# Substitutions in an antibody Fv modelled against TrmB

The target was the sugar-specific transcriptional regulator TrmB from Halobacteria, possibly a single domain of it.

Target sequence: MLAGTPTVVEIVDTLLDLPARRESDESELAELAGVSRRSAQSHTETLVRAGVLTEVPGTTPQRYRVDEDSEVVEHLWELDAAVARSGPTRD

Starting Fv, with heavy chain (HC) and light chain (LC) each numbered sequentially: VH: QVQLVQSGAEVKKPGASVKVSCKASGYNFLRGPMHWVRQAPGQGLEWMGYIAPRINLTEYNQKFKDRVTMTRDTSTSTVYMELSSLRSEDTAVYYCARQYGFDLPFGYWGQGTLVTVSS VL: DVVMTQSPLSLPVTLGQPASISCRSSQSLVDSNGNTLLHWFQQRPGQSPRRLIYKVSNRDSGVPDRFSGSGSGTDFTLKISRVEAEDVGVYYCSQELQEPYTFGGGTKVEIK

Structure prediction before any mutation:
Amino acid sequence: MLAGTPTVVEIVDTLLDLPARRESDESELAELAGVSRRSAQSHTETLVRAGVLTEVPGTTPQRYRVDEDSEVVEHLWELDAAVARSGPTRD
Amino acid sequence: QVQLVQSGAEVKKPGASVKVSCKASGYNFLRGPMHWVRQAPGQGLEWMGYIAPRINLTEYNQKFKDRVTMTRDTSTSTVYMELSSLRSEDTAVYYCARQYGFDLPFGYWGQGTLVTVSS
Amino acid sequence: DVVMTQSPLSLPVTLGQPASISCRSSQSLVDSNGNTLLHWFQQRPGQSPRRLIYKVSNRDSGVPDRFSGSGSGTDFTLKISRVEAEDVGVYYCSQELQEPYTFGGGTKVEIK
């Protein structure tokens, strides 16, 4: 984990790369985001409460996926798309 | 706008490998997976797997797992699908199809690449 | 694997008449959020597939309103209220509930 880089931002950035319906446990999210397992565990609950992730029922260890019905996720994608359009290599 | 341009048709012998390319433009290539789907002549559609380009994550249909490799080149916004140990039943049109993050799979398709495997 | 079964395999239709295509899945396509992950694709002769309808009944952008989807659980229907010449092609249902993603065998729509 890089000093001064918010762990939540690393996890959210990784979620925007994943297929919407991909299910991941905390270890897998940590590996993909390049953060510690403890950081992933700490922020997963927050991301569920914020409407970014949803829990997949009946899974052990607990798996999560992007909450594609959430307004928060919709706005995250809108922001990401706007940033991409403003980048140096669009079109 | 969004374009997926695939490499040209190929003819291969049984036992060879083929590598099909799909060049993306008009969107952020790094976000969201690229799927591969094939269609044998006169037949239906068969999902082969996907690659998520930024994190280099692949998922393969188990039917192809031992023979398929998907890779990408982020500098050229291109994904590749390589199928090895070709057989005559691998003759098909191979499509790349885009999924953008939480978007639905198969929202936009390349033009298709005919791969013919014959003795 | 989730098996998707379409009927009929071939559907000759008179121009201007309705067409109806059936799709059945080997298991429920409803996810834990209550979404039903059944989609429809159209493939015109010589063209790539095109997504037509997603999540049972939602038309994709640019899809004419003569196309409608319905169904629940394991039984689904695609309807074309008035078939036009441009509707000739093969129609596929698909499921996105679990990998491997699977498609029905297709229904070829022809003008008779």

All structures and binding effects were computed rather than measured, and they may be mistaken.

## The heavy chain along the target's Asp13 to Pro19 stretch

The first variant combined HC P33M and HC Y50M, at positions that both rested against target Pro19. All told, it was predicted to bind far more weakly than its parent, the starting design. Both methionines still met Pro19, and HC Met33 also reached Leu18, but the LC lost links to target Pro57, Arg65 and Asp69. Exchanging rigid rings for flexible chains may have shifted the Fv, though neither substitution could be blamed alone.

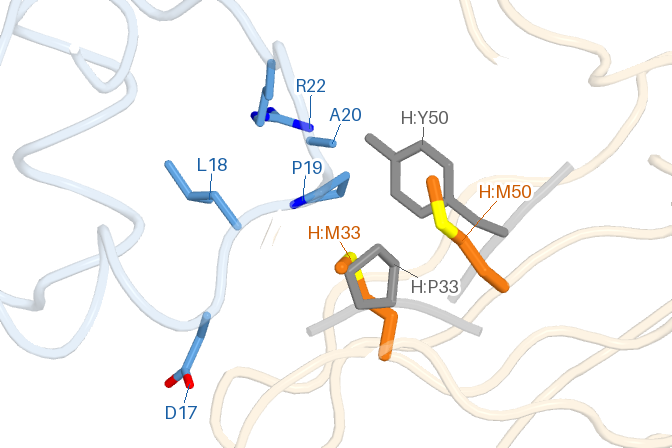
HC P33M and Y50M near target Leu18 and Pro19, with old side chains gray, new ones orange and target residues blue. Dashes in these pictures mark polar contacts in a single prediction; a bond that most other predictions lack is treated as absent in the text.

HC R31Y replaced an arginine that formed salt bridges with target Asp13, Asp17 and Asp80, hydrogen-bonded to the Asp13 backbone and lay against Leu16 and Trp77. The change decreased the predicted affinity. Tyrosine hydrogen-bonded to Asp13 and touched Leu16 and Asp80, but gave up the salt bridges and Trp77. A neutral ring probably suited this acidic cluster less well than a positive charge.

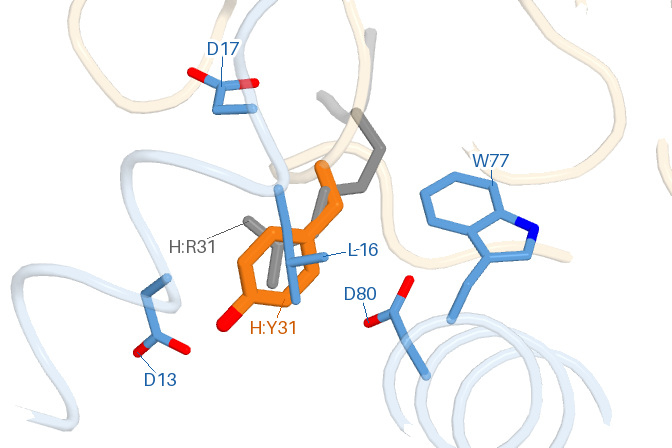
HC R31Y among target Asp13, Asp17, Trp77 and Asp80.

HC A52K lengthened a residue that only grazed target Asp17. The model suggested that affinity fell far below the parent's. No reliable pose emerged, so the reason was uncertain, but lysine may have lacked room despite the nearby negative charge.

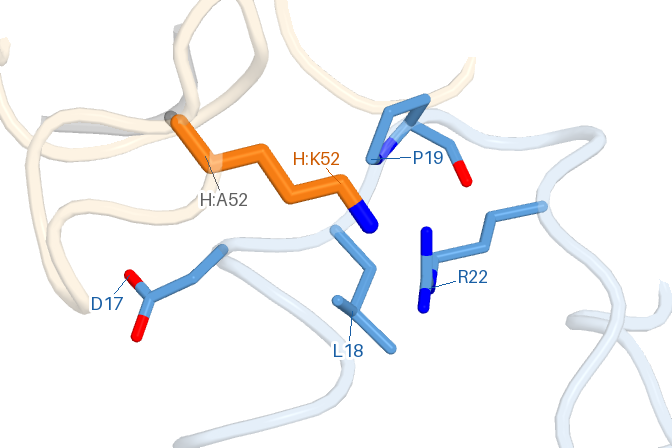
HC A52K, laid onto the parent's pose, beside target Asp17 and Leu18.

HC Y50E substituted only the tyrosine lying on target Pro19. This variant was expected to bind much more weakly. Glutamate still touched Pro19, so the contacts did not explain the loss. One inference, consistent with the earlier methionine, was that proline was better matched by a flat aromatic face.

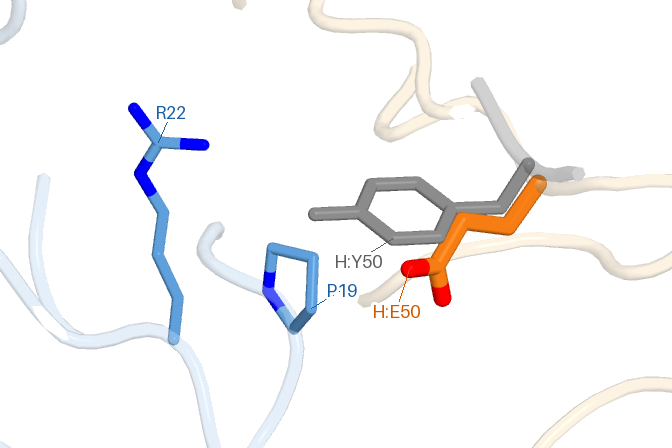
HC Y50E beside target Pro19 and Arg22.

HC R31D was then paired with HC F102V. The arginine had engaged the aspartate cluster, while the phenylalanine lay against target Ala20, Val66, Val73 and Trp77. Together, the changes sharply decreased the computed affinity. HC Asp31 lost the salt bridges and brought its negative charge close to target Asp80, while HC Val102 touched only Glu68 and Trp77. Repulsion was a plausible cause, but this variant could not separate it from the lost packing.

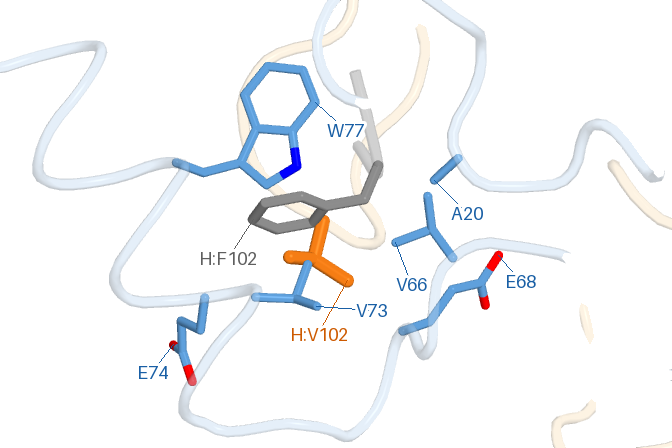
HC F102V near target Ala20, Val66, Val73 and Trp77.

HC A52N revisited the alanine at the fringe of target Asp17. The model suggested that it left affinity far lower than before. As with lysine, no dependable pose was found. Since a long cation and a shorter neutral amide fared alike, size seemed the likelier obstacle. The starting design remained the parent.

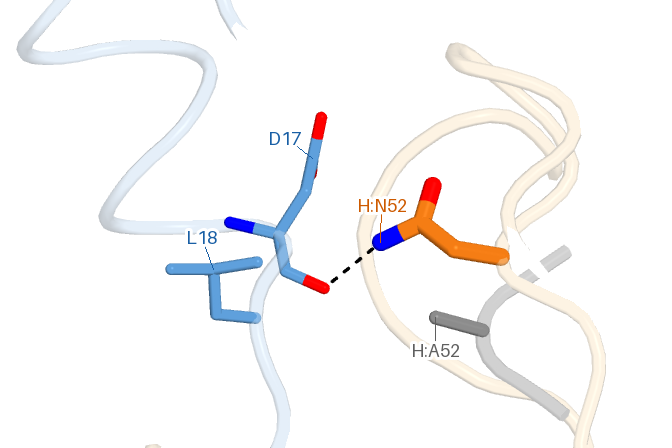
HC A52N beside target Asp17 and Leu18.

## The loops around target Arg21 and Arg22

LC L37I altered a leucine in CDR-L1 that leaned on target Arg21. All told, the variant was predicted to bind more strongly, and it became the parent. Isoleucine made the same contact, leaving the gain unexplained, although branching nearer the backbone may have improved the fit against the arginine.

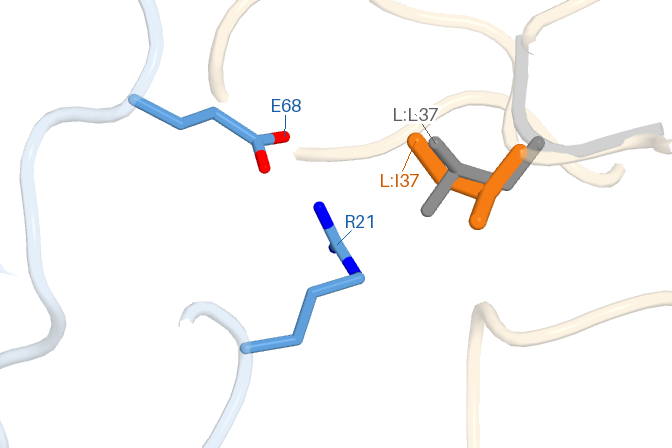
LC L37I near target Arg21 and Glu68.

The next variant joined HC L57D to LC D31E. The leucine had touched target Arg22 and Leu32, while the aspartate lay against Arg21 and formed salt bridges with Arg21 and Arg65, close to the like-charged Glu68. The pair lowered the modelled affinity. HC Asp57 gained a salt bridge to Arg22 and still touched Leu32, whereas LC Glu31 kept its bridges but no longer packed against Arg21. The added ion pair perhaps failed to repay the lost nonpolar contact, though the individual effects were unresolved.

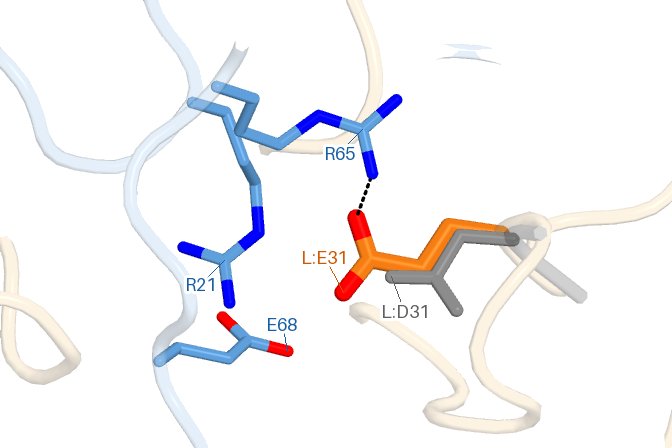
LC D31E among target Arg21, Arg65 and Glu68.

HC P33K and LC E96L replaced a proline resting on target Leu18 and Pro19 and a glutamate whose backbone hydrogen-bonded to Arg21. The model put affinity far below that of the parent. It gave no trustworthy pose, and either substitution could have been responsible. Lysine introduced charge at a nonpolar contact, while leucine removed an acid near an arginine.

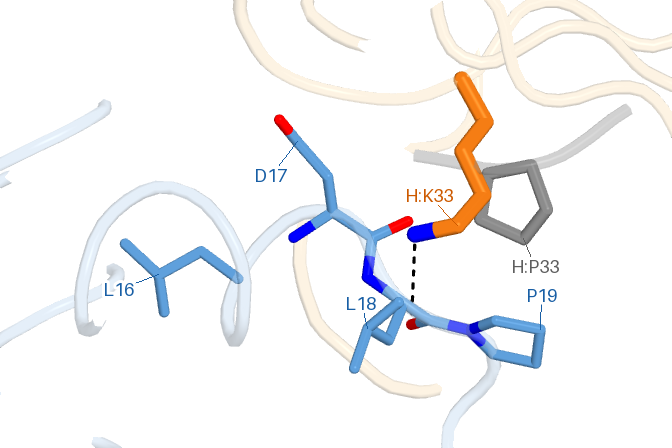
HC P33K beside target Leu16, Asp17, Leu18 and Pro19.

## CDR-H3 and neighbouring loops

HC F102V was next made alone, where the parent's ring touched target Leu16, Val66, Val73 and Trp77. The variant was predicted to bind about as strongly as the parent. Valine met only Glu68, while HC Tyr100 gained a hydrogen bond to Asp80, which may have compensated. This tolerance implicated R31D in the earlier double variant, although the parents differed.

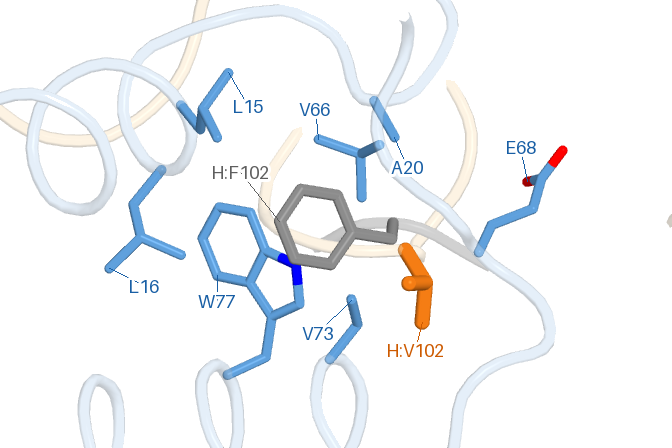
HC F102V near target Leu16, Val66, Glu68, Val73 and Trp77.

HC R54N removed a CDR-H2 arginine that formed salt bridges with target Asp13 and Asp17. The change did not appreciably alter the expected affinity. Asparagine touched and hydrogen-bonded to Asp17, and the backbone of HC Gly32 gained a bond to the same residue. Neutral donors apparently sufficed, perhaps because HC Arg31 still supplied positive charge.

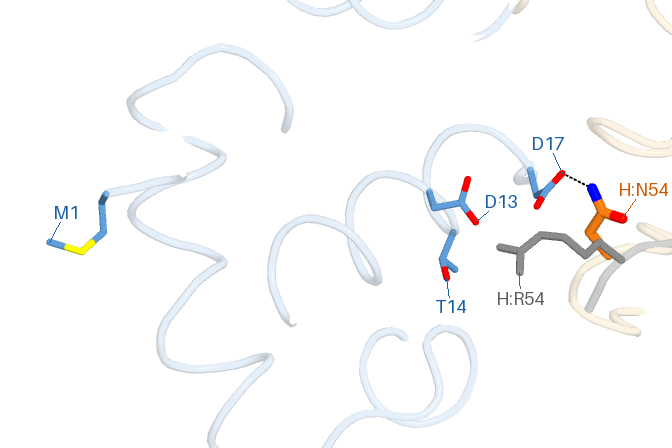
HC R54N near target Asp13, Thr14 and Asp17.

HC G101K added a side chain where glycine had just brushed target Trp77. The model suggested that affinity stayed roughly where it was. Lysine likewise made little contact with Trp77 and found no charged partner, probably because it faced solvent.

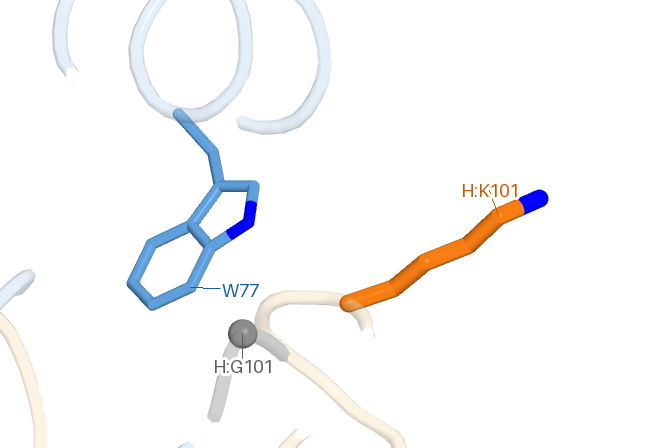
HC G101K beside target Trp77.

LC L97V shortened a CDR-L3 leucine that scarcely reached target Arg21. Overall, the variant was predicted to bind much as before. Valine was equally peripheral, which suggested that this side chain contributed little. The LC L37I design remained the parent.

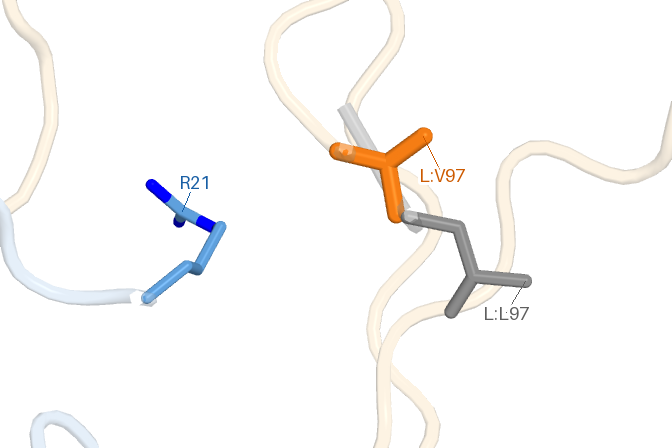
LC L97V beside target Arg21.

HC P105E and LC E99M replaced residues that had no persistent contact with the target. Together, they increased the predicted affinity, and both were carried into the new parent. HC Glu105 settled against target Pro19 and hydrogen-bonded to the Ala20 backbone, while LC Met99 lightly touched Arg22. A carboxylate can accept a bond from a backbone amide, offering a plausible explanation, but neither substitution was tested alone.

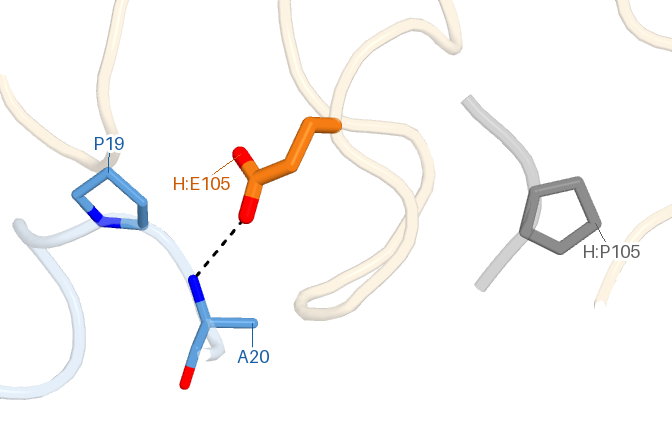
HC P105E beside target Pro19 and Ala20, with the old binder laid onto the new pose.

## The light-chain edge at target Arg65

LC S32D changed a serine that touched target Pro57 and hydrogen-bonded to Arg65. The model left affinity essentially unchanged, and the parent was kept. Aspartate retained the Pro57 contact and formed a salt bridge with Arg65. The cost of stripping water from the charges may have offset that pairing.

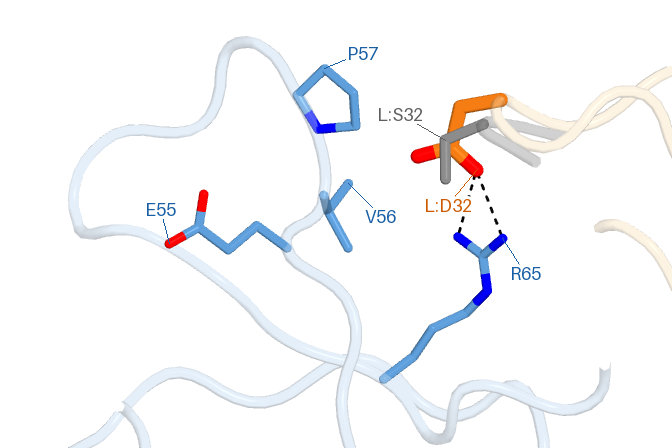
LC S32D near target Pro57 and Arg65.

LC S32D was also combined with HC F102V, replacing the same serine and a ring that now touched target Leu16, Ala20, Val66, Val73 and Trp77. All told, this variant was expected to bind about as well as the parent, and it was not adopted. LC Asp32 again paired with Arg65, while HC Val102 reached only Glu68 and Val73. The result matched each substitution alone, though the contacts did not explain why losing the ring cost so little.

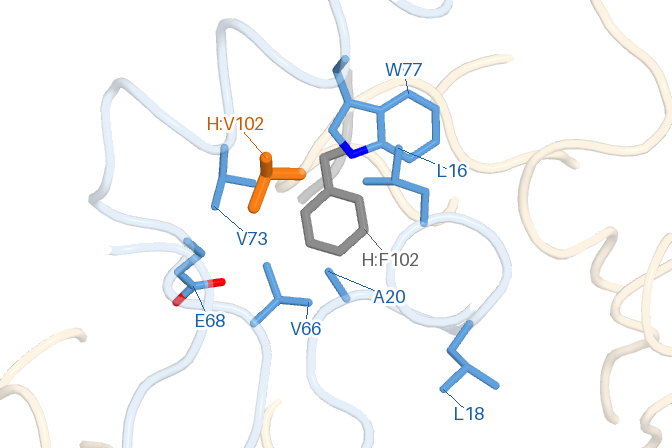
HC F102V among target Leu16, Ala20, Val66, Glu68, Val73 and Trp77.

## The interface as a whole

The best design carried LC L37I, HC P105E and LC E99M. It was predicted to bind more strongly than the starting Fv, and its interface was modelled with confidence.

Final sequence: VH: QVQLVQSGAEVKKPGASVKVSCKASGYNFLRGPMHWVRQAPGQGLEWMGYIAPRINLTEYNQKFKDRVTMTRDTSTSTVYMELSSLRSEDTAVYYCARQYGFDLEFGYWGQGTLVTVSS VL: DVVMTQSPLSLPVTLGQPASISCRSSQSLVDSNGNTILHWFQQRPGQSPRRLIYKVSNRDSGVPDRFSGSGSGTDFTLKISRVEAEDVGVYYCSQELQMPYTFGGGTKVEIK

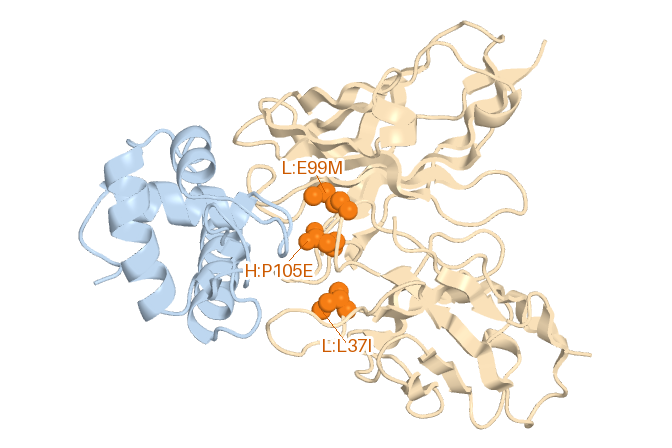
The final complex, with the target pale blue, the binder pale orange and side chains that differ from the start as orange spheres.

The predictions favored arginine at HC 31, facing target Asp13, Asp17 and Asp80. Around target Pro19 they favored tyrosine at HC 50 and a small residue at HC 52, and probably proline at HC 33, which was only changed in pairs. Isoleucine was preferred to leucine at LC 37 against target Arg21. Glutamate at HC 105, reaching the target's Ala20 backbone, was favored together with methionine at LC 99.

HC 54, 101 and 102 and LC 32 and 97 each tolerated the substitution tried, so neither extensive contact nor a new salt bridge guaranteed a predicted advantage. The predictions argued against removing or reversing the charge at HC 31, enlarging HC 52, replacing the ring at HC 50, and combining aspartate at HC 57 with glutamate at LC 31.